# Redesigning a nanobody against a Bacillales Cu-Zn superoxide dismutase

The nanobody in this exercise covers a patch of loops, strands and a short helical stretch on a Cu-Zn superoxide dismutase from Bacillales. The surface is rich in glutamate and aspartate, with valines scattered among them. Every complex described here is a computed model, and every binding outcome is a prediction drawn from such models, not a measurement.

Target sequence: MKKLLVVLLAMLIVGCANDESAPENEEAYEVSATQQDHAPLRPTAVAEVVNTNYDQIGEANFYQDSQGKTVVHTKVEGLKPEGFHGYHIHENGVCEVDAEEGPFMSAGGHFSLSDHDHGHHTGDLPSLYVNEDGTAQATFMLDQFTPEQLLENDVSLIIHEGRDNFANIPDRYQSSESDAPGADEETRSTGDSGDRIGCGVVVAPE

Starting nanobody: QVQLVESGGGLVQAGGSLRLSCAASGSVTSNSRMGWYRQAPGKQRELVAAIGSRGKIYYADSVKGRFTLSRDNAKNTVYLQMNSLKPEDTAVYYCNVLLRRSYWGQGTQVTVSS

Modelled complex:
């Protein structure tokens, strides 16, 4: 009689242990998702992004992780068209819509920590994907720069209208502007990303 | 908070000069990005001049060679020396401080008569 009760108790314990973790985990996940913006993170640098009408369309936040790598979190809206957009740090900390050469052109070229290295730019970020509703949100982990280096160099963020080809042009192609196959000077400088549609000066947080 | 006190606007004949000043207080430091924007009636607000956190100065092409931006770090004040003024320079001039976001003064009117 006591051995049968122990077996029934063991079966009840096994049954209870069977399903107990999943509901709590899903509630924890739902609470975490609801509260993902709950604690203020302290970025080391920030940029408030404006469009070509000087409307604020969002922001980028620059963090440094425990290994000294840079984390860039970007959240913007009101962009077109849907798809990938070139996303770069530029050498001048200025967002001028009425610049003589066009919107945000006074931000200059792509930021680089070495004036003698033209092969790759420190400020060339992964492209930003713009959703059909005009929103974009992305997080990048990078090791090309620290947030402090951005602040020291007085730089800006630029979102471009077009795609960035990263100057990855095979030698089987040749520009009419070049005597050599592969990427020409403009492509190596700009990635052919087109017009500048968003700009933010990188500053220390408040 | 940030407080911006602008002064120095007014009426001037073409070819004349004005000096705008903007005194900043609150959380503004000598490393804060400061500058001047202007807005003429029916136009979009445009950059005139700005000084970056490292002291690099940017000018709109329309004012290069005529306007000079300077900063007095001891007073947290920026100055815009406006020379060779043209009727096209007529606008409300706004002081700007950029921290996480822009802070604006109330504006000072500059009117250049022909």
């Amino acid at each position: 009689m006591k051995k049968l009760l122990v077996v029934l108790l063991a079966m009840l314990i096994v049954g209870c242990a069977n399903d107990e973790s999943a509901p709590e985990n899903e509630e924890a996940y739902e609470v975490s998702a609801t509260q993902q913006d709950h604690a203020p993170l302290r970025p080391t640098a920030v940029a408030e992004v404006v469009n070509t009408n000087y409307d604020q369309i969002g922001e980028a936040n620059f963090y440094q992780d425990s290994q000294g790598k840079t984390v860039v979190h970007t959240k913007v809206e009101g962009l077109k068209p849907e798809g990938f957009h070139g996303y770069h740090i530029h050498e001048n900390g200025v967002c001028e819509v009425d610049a003589e050469e066009g919107p945000f052109m006074s931000a200059g070229g792509h930021f680089s920590l070495s004036d003698h290295d033209h092969g790759h730019h420190t400020g060339d970020l992964p492209s930003l994907y713009v959703n059909e509703d005009g929103t974009a949100q992305a997080t990048f982990m990078l090791d090309q720069f620290t947030p402090e280096q951005l602040l020291e160099n007085d730089v800006s963020l630029i979102i471009h209208e077009g795609r960035d080809n990263f100057a990855n042009i095979p030698d089987r192609y040749q520009s009419s502007e070049s005597d050599a196959p592969g990427a020409d000077e403009e492509t190596r400088s700009t990635g052919d990303s087109g017009d500048r549609i968003g700009c933010g000066v990188v500053v220390a947080p408040e | 908070q940030v407080q911006l006190v602008e002064s120095g606007g007014g009426l001037v004949q073409a070819g004349g000069s004005l000096r705008l000043s903007c005194a900043a207080s609150g959380s503004v430091t000598s490393n804060s990005r400061m500058g001047w924007y202007r807005q003429a009636p029916g136009k979009q607000r445009e950059l005139v001049a700005a000084i970056g956190s490292r002291g690099k100065i940017y000018y709109a092409d329309s004012v290069k060679g005529r306007f000079t931006l300077s900063r007095d770090n001891a007073k947290n004040t920026v100055y815009l020396q406006m020379n060779s003024l043209k009727p096209e320079d007529t606008a409300v001039y706004y002081c700007n401080v950029l921290l996480r976001r822009s802070y604006w003064g109330q504006g000072t009117q500059v009117t250049v008569s022909s």

At the start, the binder's CDR1 and CDR2 loops lie near target G93, E152 and D154, while CDR3 reaches target V46, E59, V201, V203 and E206. In the binder's framework, E46 and D61 sit close to like charges, target D98 and E100.

All mutations are in the binder, and target residues are always labelled as such. Each design is built on the running best and compared with it.

## Design 1: G52N/L99G

G52 in CDR2 grazes target D154, and L99 in CDR3 rests against target E206. The predicted effect of replacing both is strongly negative, so the starting nanobody remains the running best. The model finds no reliable binding arrangement, leaving no contacts to show which mutation is responsible.

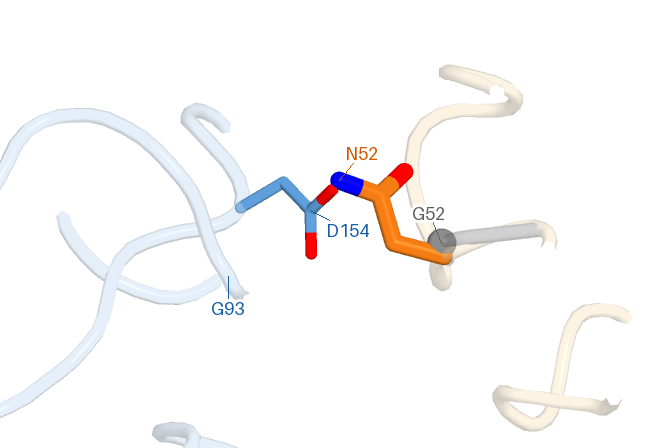
G52N is overlaid on the earlier pose near target G93 and D154, with the old side chain gray, the new one orange and target residues blue. Dashes in these pictures mark polar contacts in a single prediction; a bond that most other predictions lack is treated as absent in the text.

## Design 2: R33K/R54Y

R33 in CDR1 hydrogen-bonds to the backbone of target G93 and touches target V201. R54 in CDR2 lies against target E152 and bonds to its backbone. This pair of mutations is predicted to boost binding, and both are carried forward.

K33 keeps the backbone bond and adds a salt bridge to target D154, while Y54 covers target L151 and E152. Either the charge pair or the ring's nonpolar contact could explain the gain.

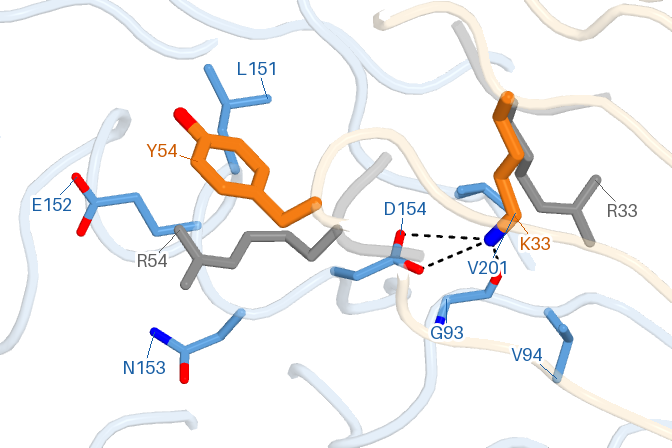
R33K/R54Y is shown with target G93, L151, E152, D154 and V201.

## Design 3: S53K/Y54H/Y58R

In CDR2, S53 brushes target L151, and Y54 covers target L151 and E152. Y58 lies along target N92, G93, V94 and D154, hydrogen-bonding to the glycine and aspartate. The variant is far less likely to bind, by the model, and is dropped. It has no dependable pose to interpret, but adding positive charge near an acidic surface evidently guarantees nothing.

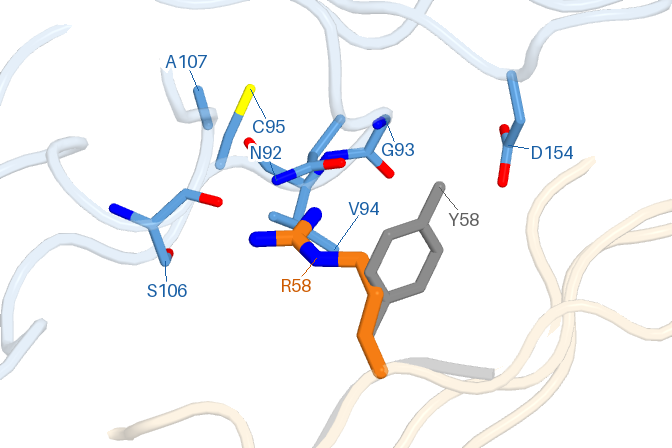
Y58R is overlaid on the earlier pose beside target N92, G93, V94 and D154.

## Design 4: L98Q

L98 in CDR3 sits against target V201 and V203. The glutamine version outperforms it in silico and becomes the running best.

Q98 touches only target V201, so its own contacts do not explain the gain. Elsewhere, binder L47 gains a backbone hydrogen bond to target E96, and K56 bonds to the backbone of target N153. Binder Q44 meets target D98, and binder E46 no longer crowds that like charge. These adjustments may outweigh the loss of Y58's bonds to the target backbone.

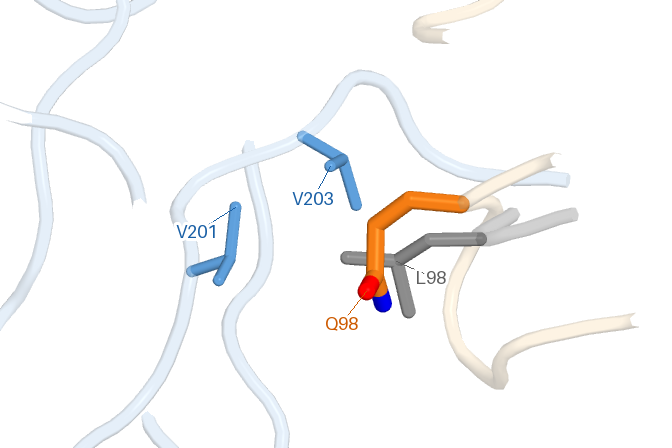
L98Q is shown with target V201 and V203.

## Design 5: K33Q/Q98L

K33 pairs with target D154 and bonds to target G93, and both K33 and Q98 touch target V201. Predicted binding is sharply reduced, and neither mutation is kept.

Q33 retains the bond to target G93 but, being neutral, cannot form a salt bridge. L98 regains target V203, while the framework gains of design 4 disappear. Both the lost charge and the return to leucine probably contribute.

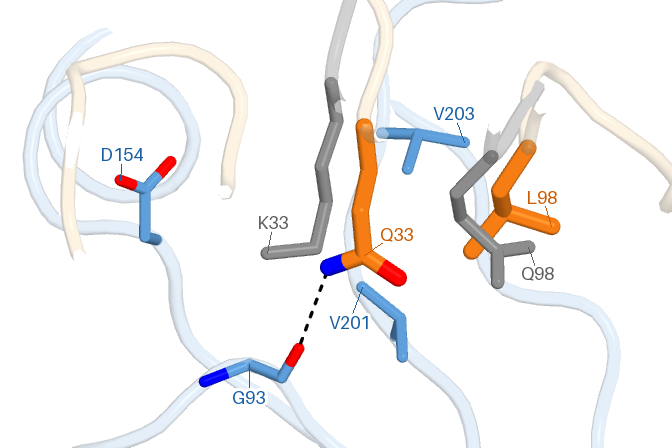
K33Q/Q98L is shown with target G93, D154, V201 and V203.

## Design 6: K33R/Q98D/R101H

K33 bridges to target D154, and Q98 touches target V201. R101 in CDR3 forms a salt bridge with target E48 and a hydrogen bond with target Q56. The design badly underperforms in silico and is discarded. No trustworthy pose emerges. An aspartate might be repelled by this acidic surface, but its effect is not isolated.

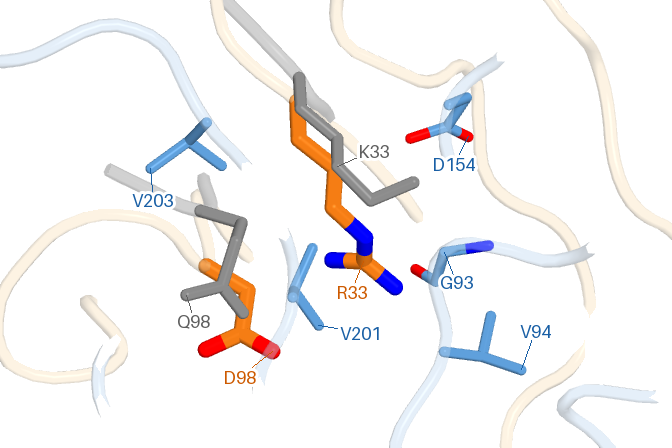
K33R/Q98D is overlaid on the earlier pose near target G93, D154, V201 and V203.

## Design 7: L99Q

L99 leans on target E206, the last residue of that chain. Glutamine here is predicted to diminish binding greatly, so leucine stays.

Q99 only skims target V203, and neighbouring R100 loses its backbone bond to target E206. Y58 regains hydrogen bonds without rescuing the design. Leucine may hold CDR3 in place by lying against the nonpolar part of the glutamate.

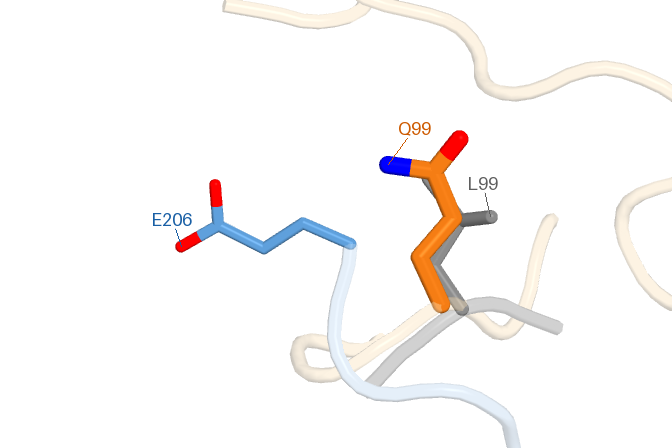
L99Q is shown with target E206.

## Design 8: G52A/L99M/R100M

G52 is just within reach of target D154, and L99 touches target E206. R100 contacts target V46, E48 and E206 and forms a salt bridge with target E59. The predicted effect is heavily negative, and the running best stands. Methionine cannot replace arginine's charge, but without a credible pose the cause is unresolved.

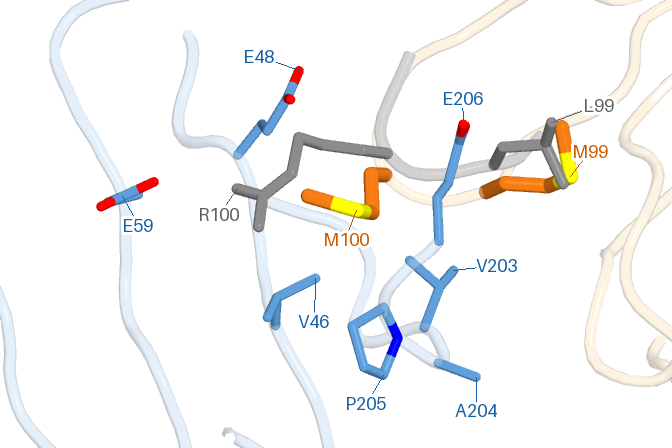
L99M/R100M is shown with target V46, E48, E59 and E206.

## Design 9: L99Y

Here L99, the partner of target E206, becomes an aromatic residue. By the model, the variant is much less likely to bind, and it is set aside. It cannot be placed with confidence. Taken with L99Q, this suggests that the position suits leucine's shape as well as its nonpolar character.

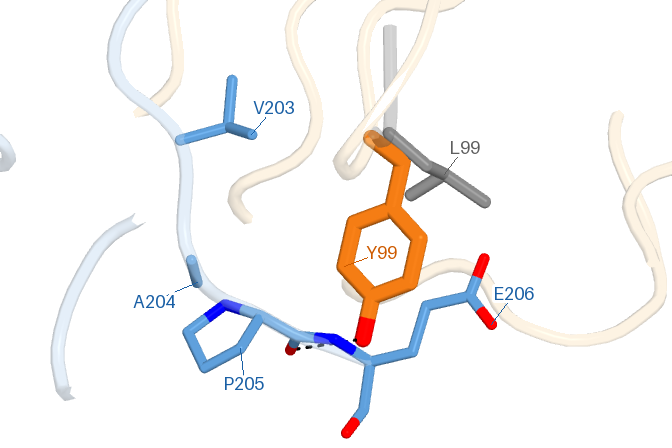
L99Y is shown with target V203, A204, P205 and E206.

## Design 10: Y54F/K56P/R100N

Y54 covers target L151 and E152, K56 in CDR2 bonds to the backbone of target E91 and N153, and R100 pairs with target E59. Predicted binding is greatly reduced, so none of the mutations is retained.

The binder shifts. F54 scarcely reaches target L151, P56 touches target D154 without lysine's hydrogen bonds, and N100 keeps only target E206. Weakening two loops at once plausibly accounts for the shift.

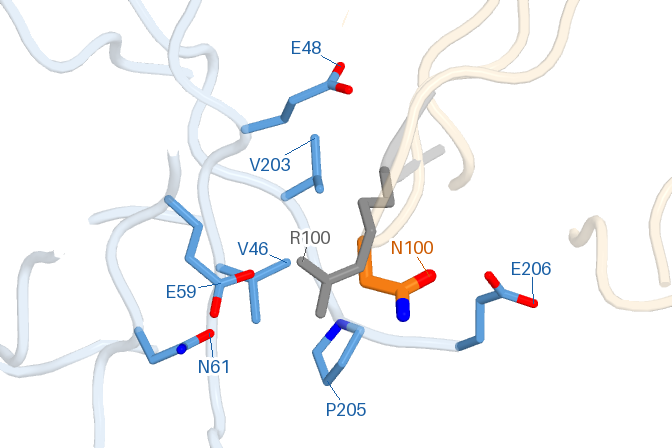
R100N is shown with target V46, E48, E59, N61 and E206.

## Design 11: K33R/Q98L/L99G

K33 pairs with target D154, Q98 meets target V201, and L99 meets target E206. Together the mutations are predicted to diminish binding severely and are rejected. The model settles on no clear pose. Removing the leucine side chain is a reasonable suspect, given designs 7 and 9.

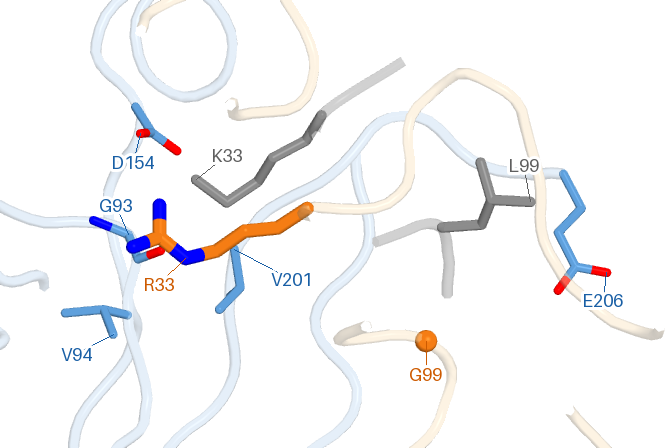
K33R/L99G is shown with target G93, D154, V201 and E206.

## Design 12: K33R/Y58H/Q98L

K33 and Q98 have the contacts just described, and Y58 rests on target N92 and V94. Predicted binding is essentially unchanged, and the running best is retained.

R33 forms the salt bridge to target D154 this time, H58 keeps target V94, and L98 touches target V201 and V203. Design 5 also carries L98 but lacks the bridge, which suggests that positive charge at position 33 matters more than the choice of lysine or arginine.

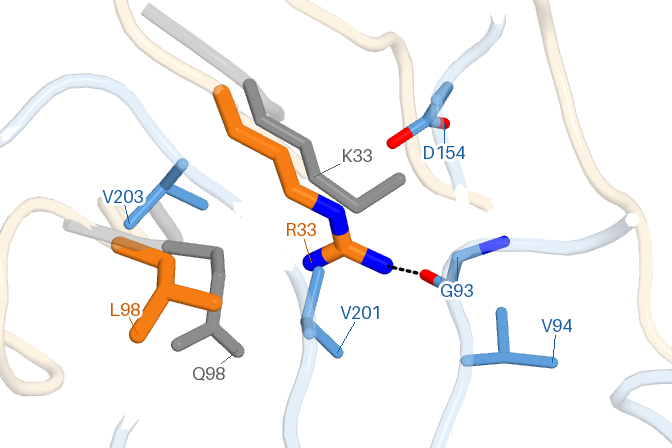
K33R/Q98L is shown with target G93, D154, V201 and V203.

## Design 13: Y54H/R101E

Y54 spans target L151 and E152, while R101 engages target E48 and Q56. This design underperforms in silico and is not kept.

H54 holds only target E152, and E101 makes no lasting contact. The smaller ring may cover too little, and the new glutamate may be repelled by target E48. The two effects cannot be separated.

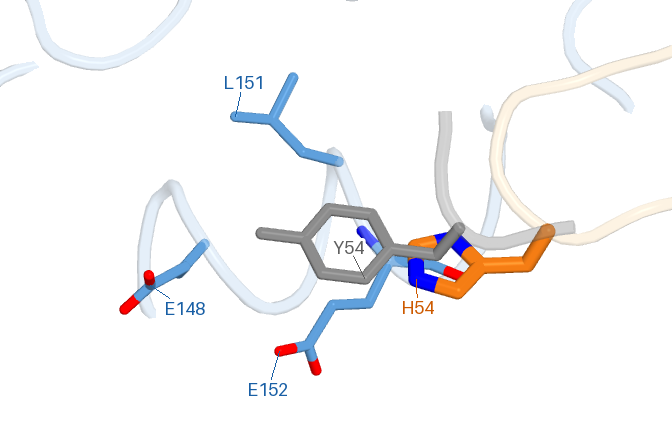
Y54H is shown with target E148, L151 and E152.

## Design 14: Q98I/L99S/R100T

In CDR3, Q98 touches target V201, L99 touches target E206, and R100 reaches target V46, E48, E59 and E206. The predicted effect is negative, leaving the running best in place.

I98 contacts target V201 and V203, S99 makes only glancing contacts, and T100 bonds to the backbone of target E206. Losing leucine's packing and the salt bridge to target E59 probably costs more than the new contacts return.

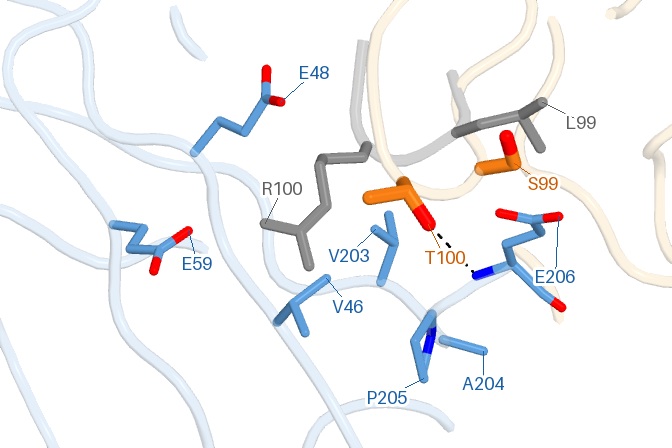
L99S/R100T is shown with target V46, E48, E59, V203, A204 and E206.

## Design 15: G52L

G52 has no side chain and only fleeting contact with target D154. With leucine there, the nanobody is far less likely to bind, by the model, so glycine remains. No convincing pose is found. There may be no room for a side chain, or CDR2 may need glycine's backbone freedom.

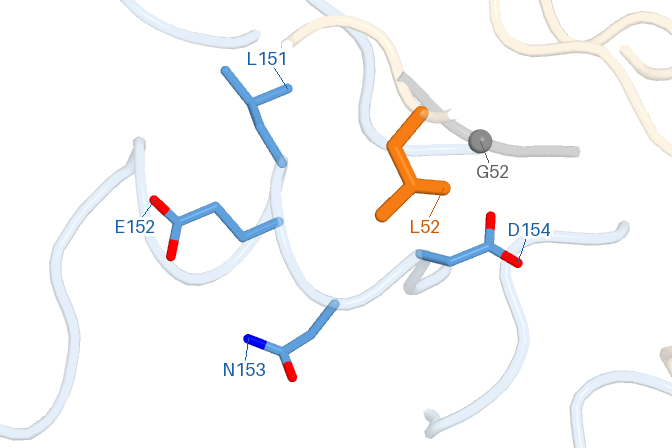
G52L is shown with target L151, E152, N153 and D154.

## Design 16: G52D/Y58N/R101K

G52 borders target D154, Y58 lies on target N92 and V94, and R101 pairs with target E48. Predicted binding is steeply reduced, and the mutations are dropped. The pose is too uncertain to read. Suspicion falls on G52D, which removes the glycine and could place one aspartate beside another.

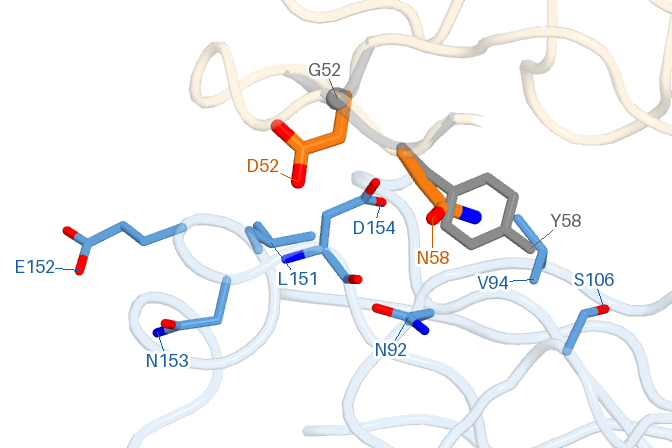
G52D/Y58N is overlaid on the earlier pose near target N92, V94, E152 and D154.

## Design 17: N31L/Y58N/R101Y

N31 in CDR1 has no stable target contact, Y58 rests on target N92 and V94, and R101 engages target E48 and Q56. Predicted binding is improved, and all three mutations join the running best.

L31 brushes target A204, N58 lightly touches target N92, V94 and D154, and Y101 gives up the salt bridge to lie against target E206. Nearby, Y54 gains contact with target E148, K56 with target N153, and Q98 with target V203, although L47 and R100 each lose an interaction. A closer overall fit may explain the gain, but no single mutation can be credited.

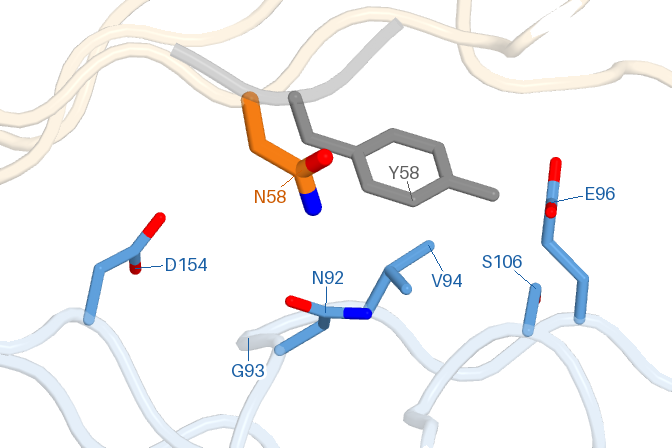
Y58N is shown with target N92, G93, V94 and D154.

## The final design: N31L/R33K/R54Y/Y58N/L98Q/R101Y

Design 17 is the best overall, combining its own mutations with those of designs 2 and 4. It far outperforms the starting nanobody in silico, though confidence in its modelled interface is only moderate.

Final sequence: QVQLVESGGGLVQAGGSLRLSCAASGSVTSLSKMGWYRQAPGKQRELVAAIGSYGKINYADSVKGRFTLSRDNAKNTVYLQMNSLKPEDTAVYYCNVQLRYSYWGQGTQVTVSS

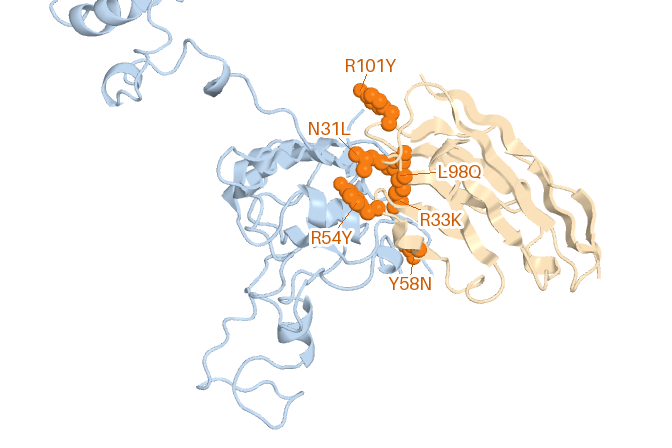
The final complex is shown with the target pale blue, the binder pale orange and the side chains that differ from the start as orange spheres.

## What this target wants from a binder

The predictions favor positive charges placed opposite specific acids. Binder position 33 suits a basic side chain that reaches target D154. In the final model, R100 bridges to target E48 and E59 and hydrogen-bonds to target N61, although it is never mutated alone.

Around these charges, the models favor tyrosine at binder position 54, covering target L151 and E152 and hydrogen-bonding to target E148. They prefer glutamine to leucine at 98, over target V201 and V203, and leucine at 99, against target A204 and E206. Binder K56 bonds to the backbone of target N153, while framework Q44 and L47 meet target D98 and E96. Binder positions 58 and 101 allow some change, at least in combination.

The predictions argue against replacing binder G52 or L99, since every design that does so fares worse. More tentatively, they discourage removing the charge at 33 or 100 and adding acidic residues to the loops that face this already acidic surface.